User: The target is a DUF2807 domain-containing protein from a Chitinophagaceae bacterium, and the binder is an 85-residue minibinder.

Target: MYKLILGLALVFGFVSCEKEKRDCPSSTEKTFVNTGFSRISAGETFKLTVKQGATFSIKAAGCSNDLNDLVVSEQNGVLSIRYNRHESGRYRVDFDITLPALSSIALDGAATANLTGFSQQNINLKTVLNGSSKCTVNDLPALLSAELSGTSALTVAGTASDLIAHLSGAANLHAYGARFTDADVYTSGTAKAQVQVQTSLAALASGDSRIYYKGAPTSVNIEQSGTAKVIHE

Starting design: DDDDDDDDDDDDDFYLLYRAYRPPARPLFFRFYRGLPESERARFLRSSRFFTLMFAFYYLLARNGNDDDADADLRRFIRRYFFFA

The predicted pose of the binder on its target:
Amino acid sequence: MYKLILGLALVFGFVSCEKEKRDCPSSTEKTFVNTGFSRISAGETFKLTVKQGATFSIKAAGCSNDLNDLVVSEQNGVLSIRYNRHESGRYRVDFDITLPALSSIALDGAATANLTGFSQQNINLKTVLNGSSKCTVNDLPALLSAELSGTSALTVAGTASDLIAHLSGAANLHAYGARFTDADVYTSGTAKAQVQVQTSLAALASGDSRIYYKGAPTSVNIEQSGTAKVIHE
Amino acid sequence: DDDDDDDDDDDDDFYLLYRAYRPPARPLFFRFYRGLPESERARFLRSSRFFTLMFAFYYLLARNGNDDDADADLRRFIRRYFFFA
């Protein structure tokens, strides 16, 4: 009798803890018909898979009540992805986005993105990461600019002509998987950048930040202030 | 001069100027940075408007920075985005 009552109490207690999330009535998919954008802005906890393709496509997968709260809008070439209201206990919504060319992606909150297929575009890719957001660029276009703050992280791979990167807070740039002809890297706070450079490097580090570089560039300009270090590996 | 909106919205245009002007501009930008007091160096590199300031600096160098209009544009830009905005 006591073991049965104790077992029932544990089940109710465990179920009660698991119900802090919203109800998830169904896992489903929602399609959005927005077109004409080359810039993406997202926050919250969204997970974006972004691919190059000739036509625009936007699909979101997740719990039906979270999908019903989505606001997906285009204004001035920027696709904005958000919820219509603040709510606790949401499940993650996964986006699958296709567009012909990506000029910028801006992430905040804990949003994540994975970018593929933009290596042949002739325009600059600009990544702006705040909060604890994370972005991966699997195949870089020729031109990358990056602005990272908070505890955000950018991981990049491929071969590019130009990097210009500005890191603050405790942000991280993981770019050893990429080769840049020319790089300009500016760090502050406790930020860390890891880059690989073929021809020229300009590196300015302040605070307690670190810039690590690989390669044998023939032109190197370095300034360190505070306890910051620029380290050739 | 009150036509600042074009300067604010042209980061990609300034990136193209940066690429074209990089070799002569890097030494001058490093000299500017070294000329700042230590506290201002850290503040400058922490600025969320860092790219805007740096691209404006390169733009004014590309316009032969001795022009009175270029100097006024640089002062207005710095005031707006870094020191006095």
């Amino acid at each position: 009798m006591y073991k049965l009552i104790l077992g029932l109490a544990l089940v109710f207690g465990f179920v009660s803890c698991e119900k802090e999330k919203r109800d998830c009535p169904s896992s489903t998919e929602k399609t959005f018909v927005n077109t004409g954008f080359s810039r993406i802005s997202a926050g919250e906890t969204f997970k974006l898979t972004v691919k190059q393709g000739a036509t625009f496509s936007i699909k979101a997968a997740g719990c039906s009540n979270d999908l019903n709260d989505l606001v997906v809008s285009e204004q001035n070439g920027v696709l904005s992805i958000r919820y219509n209201r603040h709510e606790s206990g949401r499940y993650r919504v996964d986006f699958d986005i296709t567009l012909p060319a990506l000029s910028s992606i801006a992430l905040d909150g804990a949003a994540t993105a994975n970018l593929t297929g933009f290596s042949q575009q002739n325009i600059n890719l600009k990544t702006v990461l705040n909060g604890s957001s994370k972005c991966t660029v699997n195949d870089l276009p020729a031109l990358l600019s990056a602005e990272l703050s908070g505890t955000s992280a950018l991981t990049v791979a491929g071969t590019a002509s130009d990097l210009i990167a500005h890191l603050s807070g405790a942000a991280n740039l993981h770019a050893y998987g990429a080769r840049f002809t020319d790089a300009d890297v500016y760090t502050s706070g406790t930020a860390k950048a890891q880059v690989q450079v073929q021809t020229s490097l300009a590196a300015l580090a302040s605070g307690d930040s670190r810039i690590y570089y690989k390669g044998a560039p023939t032109s190197v300009n370095i300034e360190q202030s505070g306890t910051a270090k620029v380290i050739h590996e | 001069d009150d036509d600042d909106d074009d300067d604010d919205d042209d980061d990609d245009d300034f990136y193209l100027l940066y690429r074209a002007y990089r070799p002569p501009a890097r030494p001058l930008f490093f000299r500017f940075y070294r000329g700042l007091p230590e506290s201002e160096r850290a503040r400058f590199l922490r600025s969320s408007r860092f790219f805007t300031l740096m691209f404006a600096f390169y733009y004014l160098l590309a316009r032969n920075g001795n022009d009175d209009d270029a100097d006024a544009d640089l002062r207005r830009f710095i005031r707006r985005y870094f020191f006095f905005a």

How does this design sit on the target?

Advisor: It lays its helices across the target's strands. Binder Y15, Y18, F50 and F51 cover a patch around target I164, H166 and Y186, while binder F29, F30, Y33 and L45 gather around target L204. Binder R22, R26 and R34 pair with the target's acidic side chains. All structures and outcomes here are computed predictions, with no measurement behind them.

User: What happens to the binder with Y15→F, R19→I, L45→Q and F51→P?

Advisor: It scores below the starting design and has no reliable pose. Binder Y15 and R19 originally lie against target L143, L45 against target Y186 and L204, and F51 across target I164 to H166. Proline may disturb the helix and glutamine may suit the nonpolar patch poorly, but their effects cannot be separated.

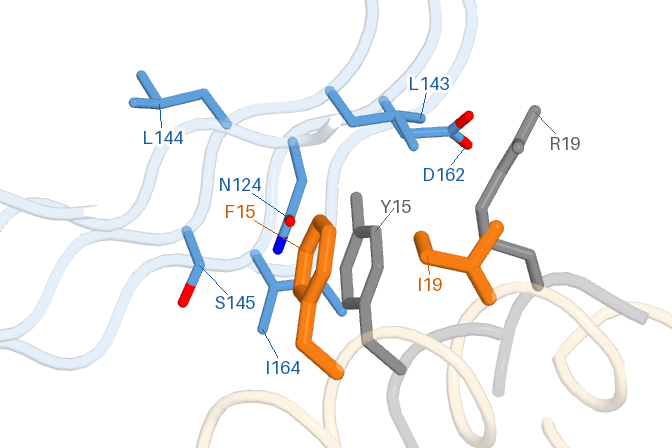
Binder Y15→F and R19→I near target N124, L143 and I164, with old side chains gray, new ones orange and target residues blue. Here and below, any dashes link polar atoms that lie close in one sampled model; a bond that most other predictions lack is treated as absent in the text.

User: How about R34→K, E38→R, F50→A and F51→M?

Advisor: This variant is expected to be a weaker binder than the start, and its placement is uncertain. It removes both rings beside target H166, changes the salt-bridge partner of target E223 and reverses a charge near target G226. Lost aromatic packing is one plausible cause.

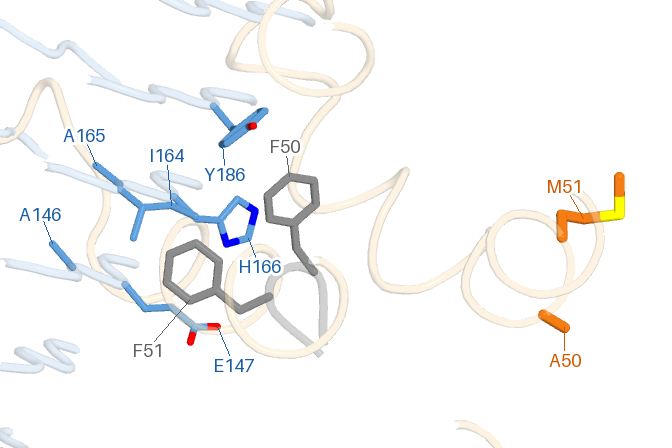
Binder F51→M and F50→A, overlaid on the earlier pose, near target I164, H166 and Y186.

User: And D12→N, R22→A and L45→N?

Advisor: These score below the start, leaving no clear binding position. Alanine cannot replace binder R22's salt bridges to target D162, D182 and D184, and asparagine puts a polar group where binder L45 meets target Y186 and L204. Either could hurt.

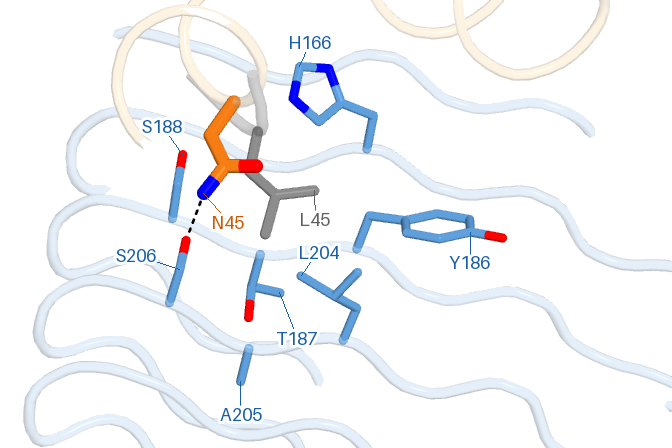
Binder L45→N near target Y186, S188 and L204.

User: What does Y33→F do alone?

Advisor: It scores below the start, and the pose becomes unreliable. Binder Y33 rests on target L204 and E223 and hydrogen-bonds to target S225. Phenylalanine lacks only the hydroxyl, so that group seems to matter, though not necessarily through that bond.

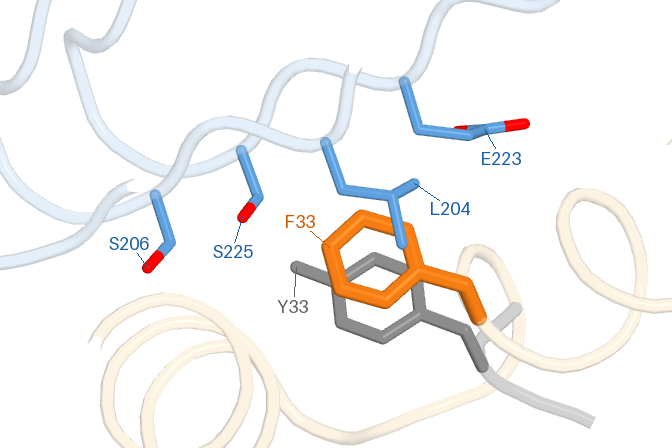
Binder Y33→F, overlaid on the earlier pose, near target L204, E223 and S225.

User: What about R26→Y, F30→I, E38→L and S47→Q?

Advisor: The prediction is a weaker binder than the start, with no settled pose. Binder R26 originally pairs with target D184, F30 covers target A202 and L204, and E38 bonds to the backbone of target G226, while binder S47 only grazes the surface. Tyrosine cannot keep the salt bridge, nor leucine a side-chain hydrogen bond, which may contribute.

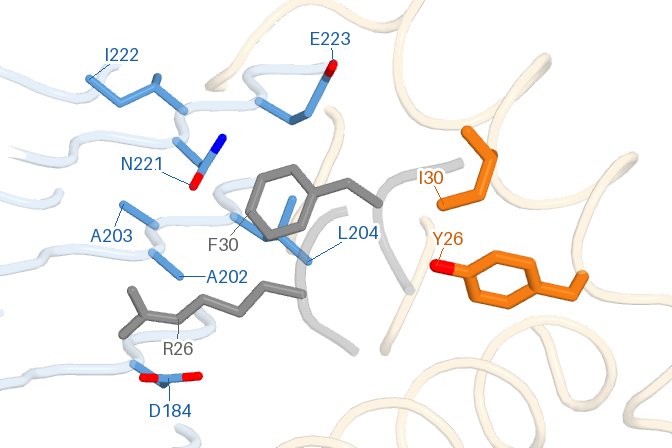
Binder F30→I and R26→Y, overlaid on the earlier pose, near target D184, A202 and L204.

User: How does N66→S fare?

Advisor: It scores level with the start, which remains the best design so far. Neither side chain at this binder loop position holds a contact with the target. Binder F55 slips off target I164 at no apparent cost.

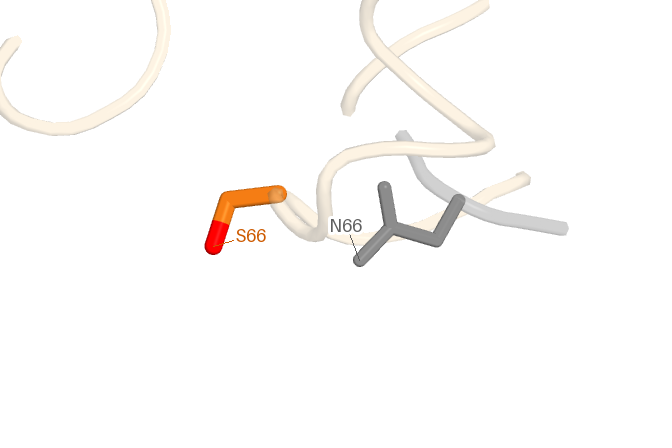
Binder N66→S, with the old binder overlaid on the new pose and no target residue close enough to draw.

User: What comes of Y15→V, Y33→F, A42→E and F82→M?

Advisor: The set scores below the start and cannot be placed with confidence. Valine shrinks binder Y15, which lies on target N124, L143 and I164, whereas binder A42 and F82 have little or no contact to lose. Y33→F is unfavorable alone, so this step says little about its companions.

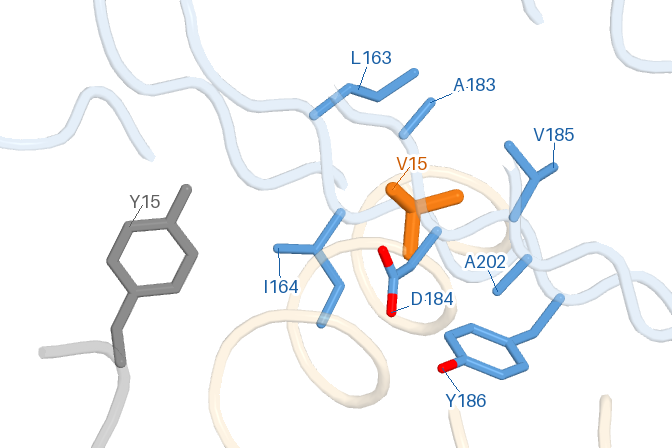
Binder Y15→V, overlaid on the earlier pose, with target I164, D184 and Y186.

User: And R22→F, Y33→E and E38→F?

Advisor: Binding is expected to be weaker than at the start, and no dependable pose emerges. The binder gives up a positive charge beside the target's aspartates and swaps a ring for a negative charge near target E223. Both look ill suited to this acidic surface, and the bond from binder E38 to target G226 is also at risk.

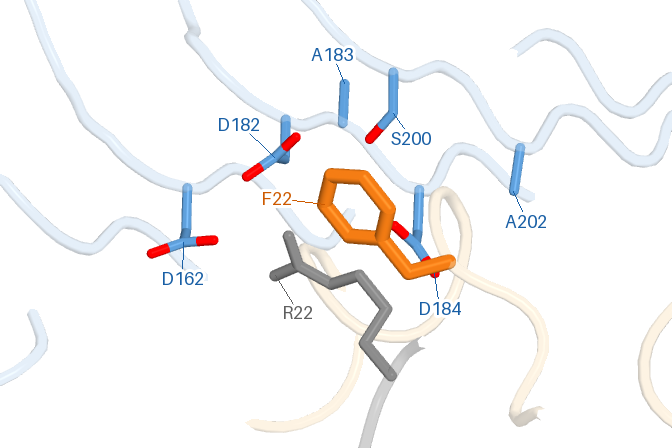
Binder R22→F, overlaid on the earlier pose, near target D162, D182 and D184.

User: What about D12→T, Y18→H, R34→I and E38→L?

Advisor: This step scores below the start, with the docking left uncertain. Binder Y18 originally covers target I164 and hydrogen-bonds to target D184, which the shorter histidine may not manage. Isoleucine also rules out binder R34's salt bridge to target E223. No single mutation can be blamed.

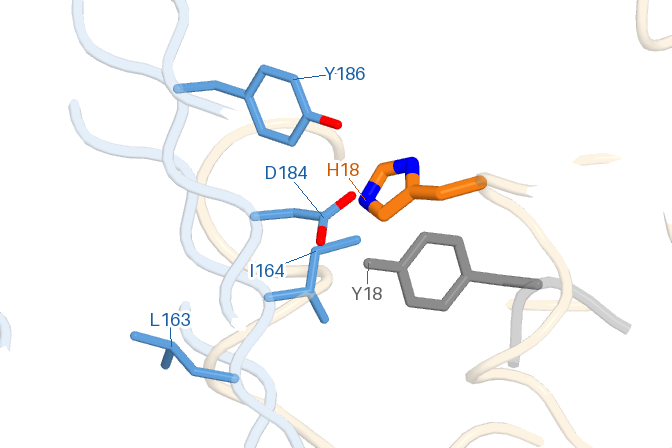
Binder Y18→H, overlaid on the earlier pose, near target I164, D184 and Y186.

User: How do Y15→L, R22→Y and F51→I compare?

Advisor: They give a predicted weaker binder than the start, without a trustworthy pose. Leucine and isoleucine are nonpolar but may not replace the broad rings around target I164. Tyrosine also lacks the charge that binder R22 offers the target's aspartates.

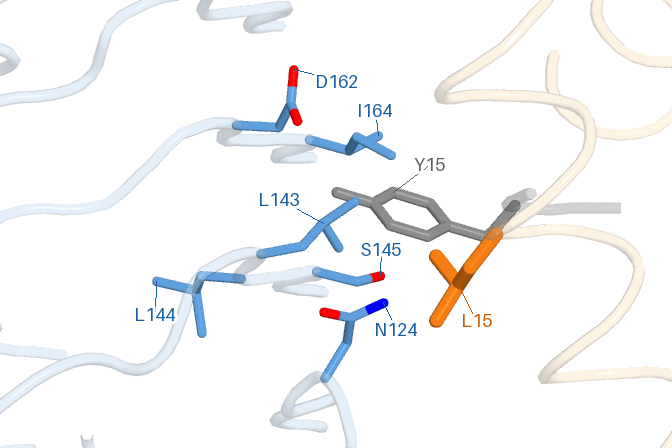
Binder Y15→L near target N124, L143 and I164.

User: What happens with D8→E and F30→M?

Advisor: The pair scores above the start and becomes the best design so far. Binder M30 keeps the phenylalanine's contacts with target L204, N221 and E223 but drops A202 and I222, and binder E8 just reaches target R39. Binder E38 settles against target S225, while binder M54 and F55 leave target I164. Flexible methionine may fit more easily, but neither mutation is isolated.

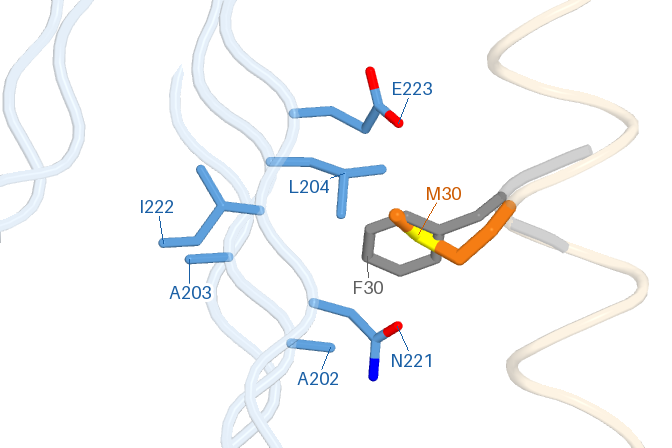
Binder F30→M near target L204, N221 and E223.

User: On that design, what do Y15→V and Y33→F do?

Advisor: They score below it and are dropped. Binder V15 still touches target L143 but misses N124, and binder F33 stays on target L204 and E223 without the hydrogen bond to S225. Trimming either tyrosine could account for the decline.

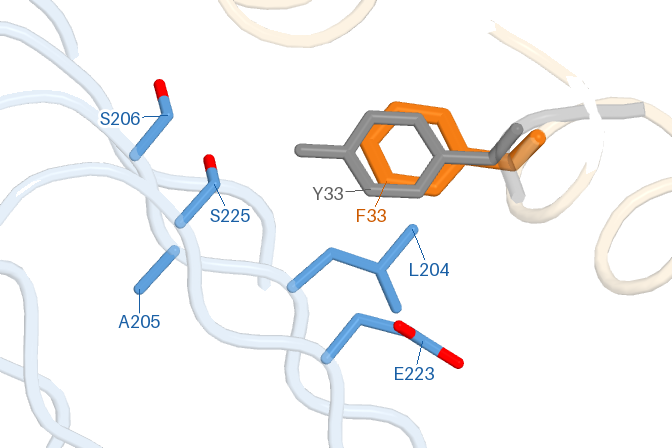
Binder Y33→F near target L204, E223 and S225.

User: And A42→E, R46→S and R79→E?

Advisor: This variant is expected to be a stronger binder than the best design so far, so all three carry forward. Where binder A42 only brushes target S188 and S206, E42 lies against both and hydrogen-bonds to target S206 and the backbone of G189 and G207. A carboxylate suits such loop hydroxyls and amides, making it a likely but unproven contributor. Binder position 46 stays marginal, 79 has no lasting contact, and Y33 loses its bond to target S225.

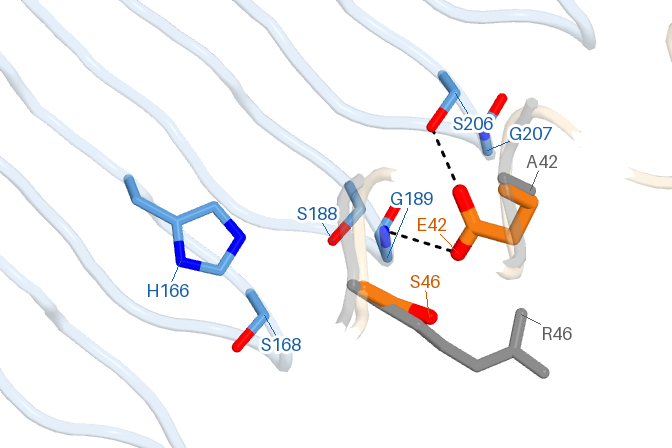
Binder A42→E and R46→S near target S188, G189, S206 and G207.

User: What about D11→F, G35→S, M54→L and A70→I?

Advisor: Together they score above the best design so far and are kept. Binder L54 rests on target Y186, which methionine only skims. Binder D11's salt bridge to target K126 disappears, and F11, S35 and I70 make no consistent target contact at this step. Closer packing or steadier helices might explain the gain, but the credit belongs to the set.

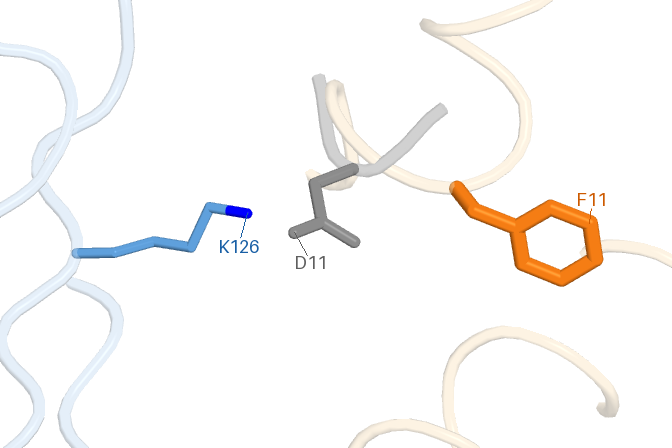
Binder D11→F near target K126.

User: What does F83→A do?

Advisor: It is expected to make a stronger binder and becomes the best design so far. Neither residue holds on to the target, so local contacts do not explain this. Elsewhere, binder D9, D12 and Y15 gain polar bonds to target R39, N124 and D162 respectively, while binder F14, Y15 and R22 lose some packing. The first helix may shift indirectly.

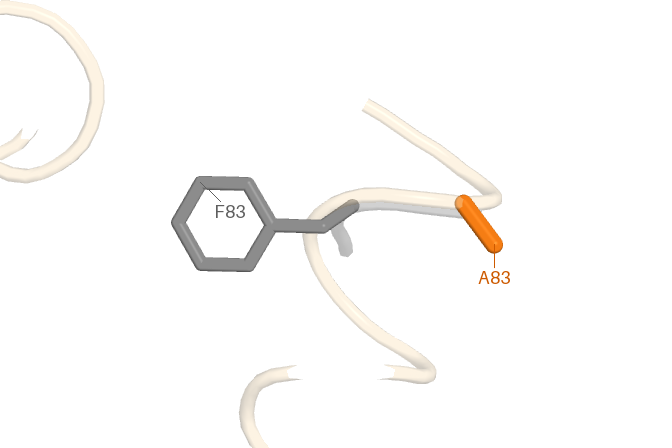
Binder F83→A, with no target residue close enough to draw.

User: How does Y33→F fare in this background?

Advisor: It scores below the best design so far, so tyrosine stays. Both rings contact target L204 and E223, and the bond to target S225 is already absent, so losing it cannot be the reason. Binder D12 and Y18 lose hydrogen bonds to target N124 and Y186 while some packing appears elsewhere, leaving the hydroxyl's role unclear.

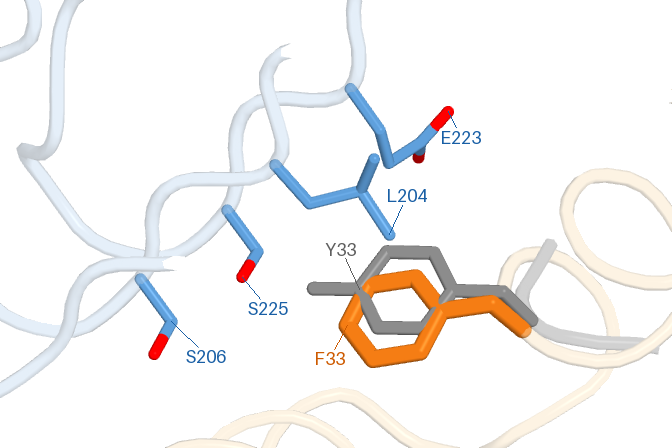
Binder Y33→F beside target L204, S206, E223 and S225.

User: And Y15→V with F51→S?

Advisor: The expected result is a weaker binder than the best design so far. Binder V15 touches only target L143, giving up tyrosine's contacts with target N124, I164 and D162. Binder S51 hydrogen-bonds to target E147 but abandons the ring's broad footprint over the strands. That bond probably cannot repay the lost packing.

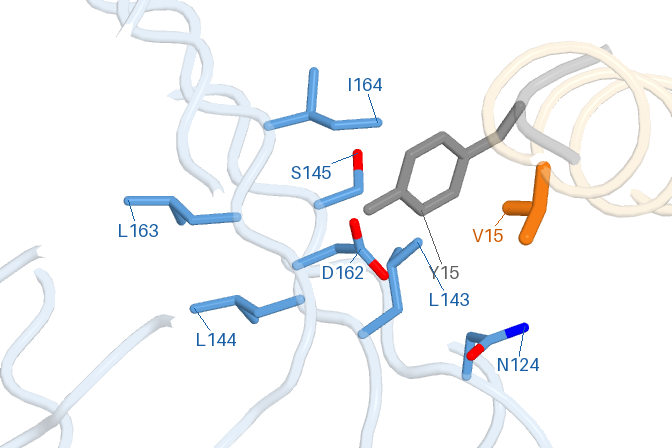
Binder Y15→V near target N124, L143, D162 and I164.

User: What about P27→A?

Advisor: It scores below the best design so far and is not kept. Neither residue has a lasting target contact, yet binder D9, D12 and Y15 lose their polar bonds to target R39, N124 and D162, despite some added packing nearby. Proline may help set the angle between the first two helices.

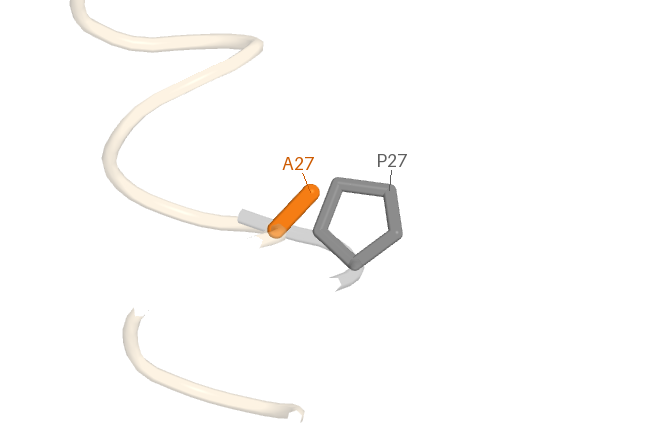
Binder P27→A, with no target residue close enough to draw.

User: Which design is best overall?

Advisor: The one reached with F83→A, which also carries D8→E, D11→F, F30→M, G35→S, A42→E, R46→S, M54→L, A70→I and R79→E. It scores far above the start and has a confidently predicted interface, in which binder E8 pairs with target R39 and binder F11 lies on target K126 and S145.

Final design: DDDDDDDEDDFDDFYLLYRAYRPPARPLFMRFYRSLPESERERFLSSSRFFTLLFAFYYLLARNGNDDDIDADLRRFIERYFAFA

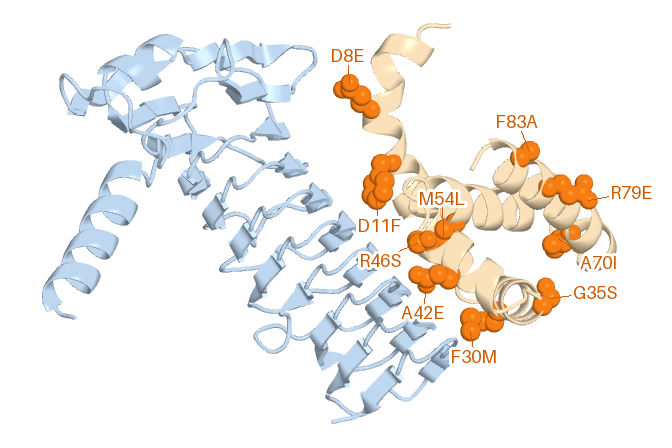
The final complex, with the target pale blue, the binder pale orange and side chains that differ from the start as orange spheres.

User: What does this target want from a binder?

Advisor: The predictions favor broad nonpolar cover of its strands. That means aromatic rings at binder positions 15, 18, 50 and 51 around target I164, H166 and Y186, with binder L54 alongside, and binder F29, M30, Y33 and L45 around target L204.

They also favor matching polar groups: binder arginines at 19, 22 and 26 for target D162 and D184, and at 34 and 41 for target E223. Acidic side chains suit binder positions 38 and 42, facing the target's serine and glycine loops, and 8 and 9, facing target R39.

Most of this rests on modelled contacts and grouped mutations. Single mutations support tyrosine over phenylalanine at binder 33 and, away from the interface, proline over alanine at 27 and alanine over phenylalanine at 83. The predictions argue against sets that shrink the binder's rings at 15 or 51, strip the charge from R22, R26 or E38, or make L45 polar.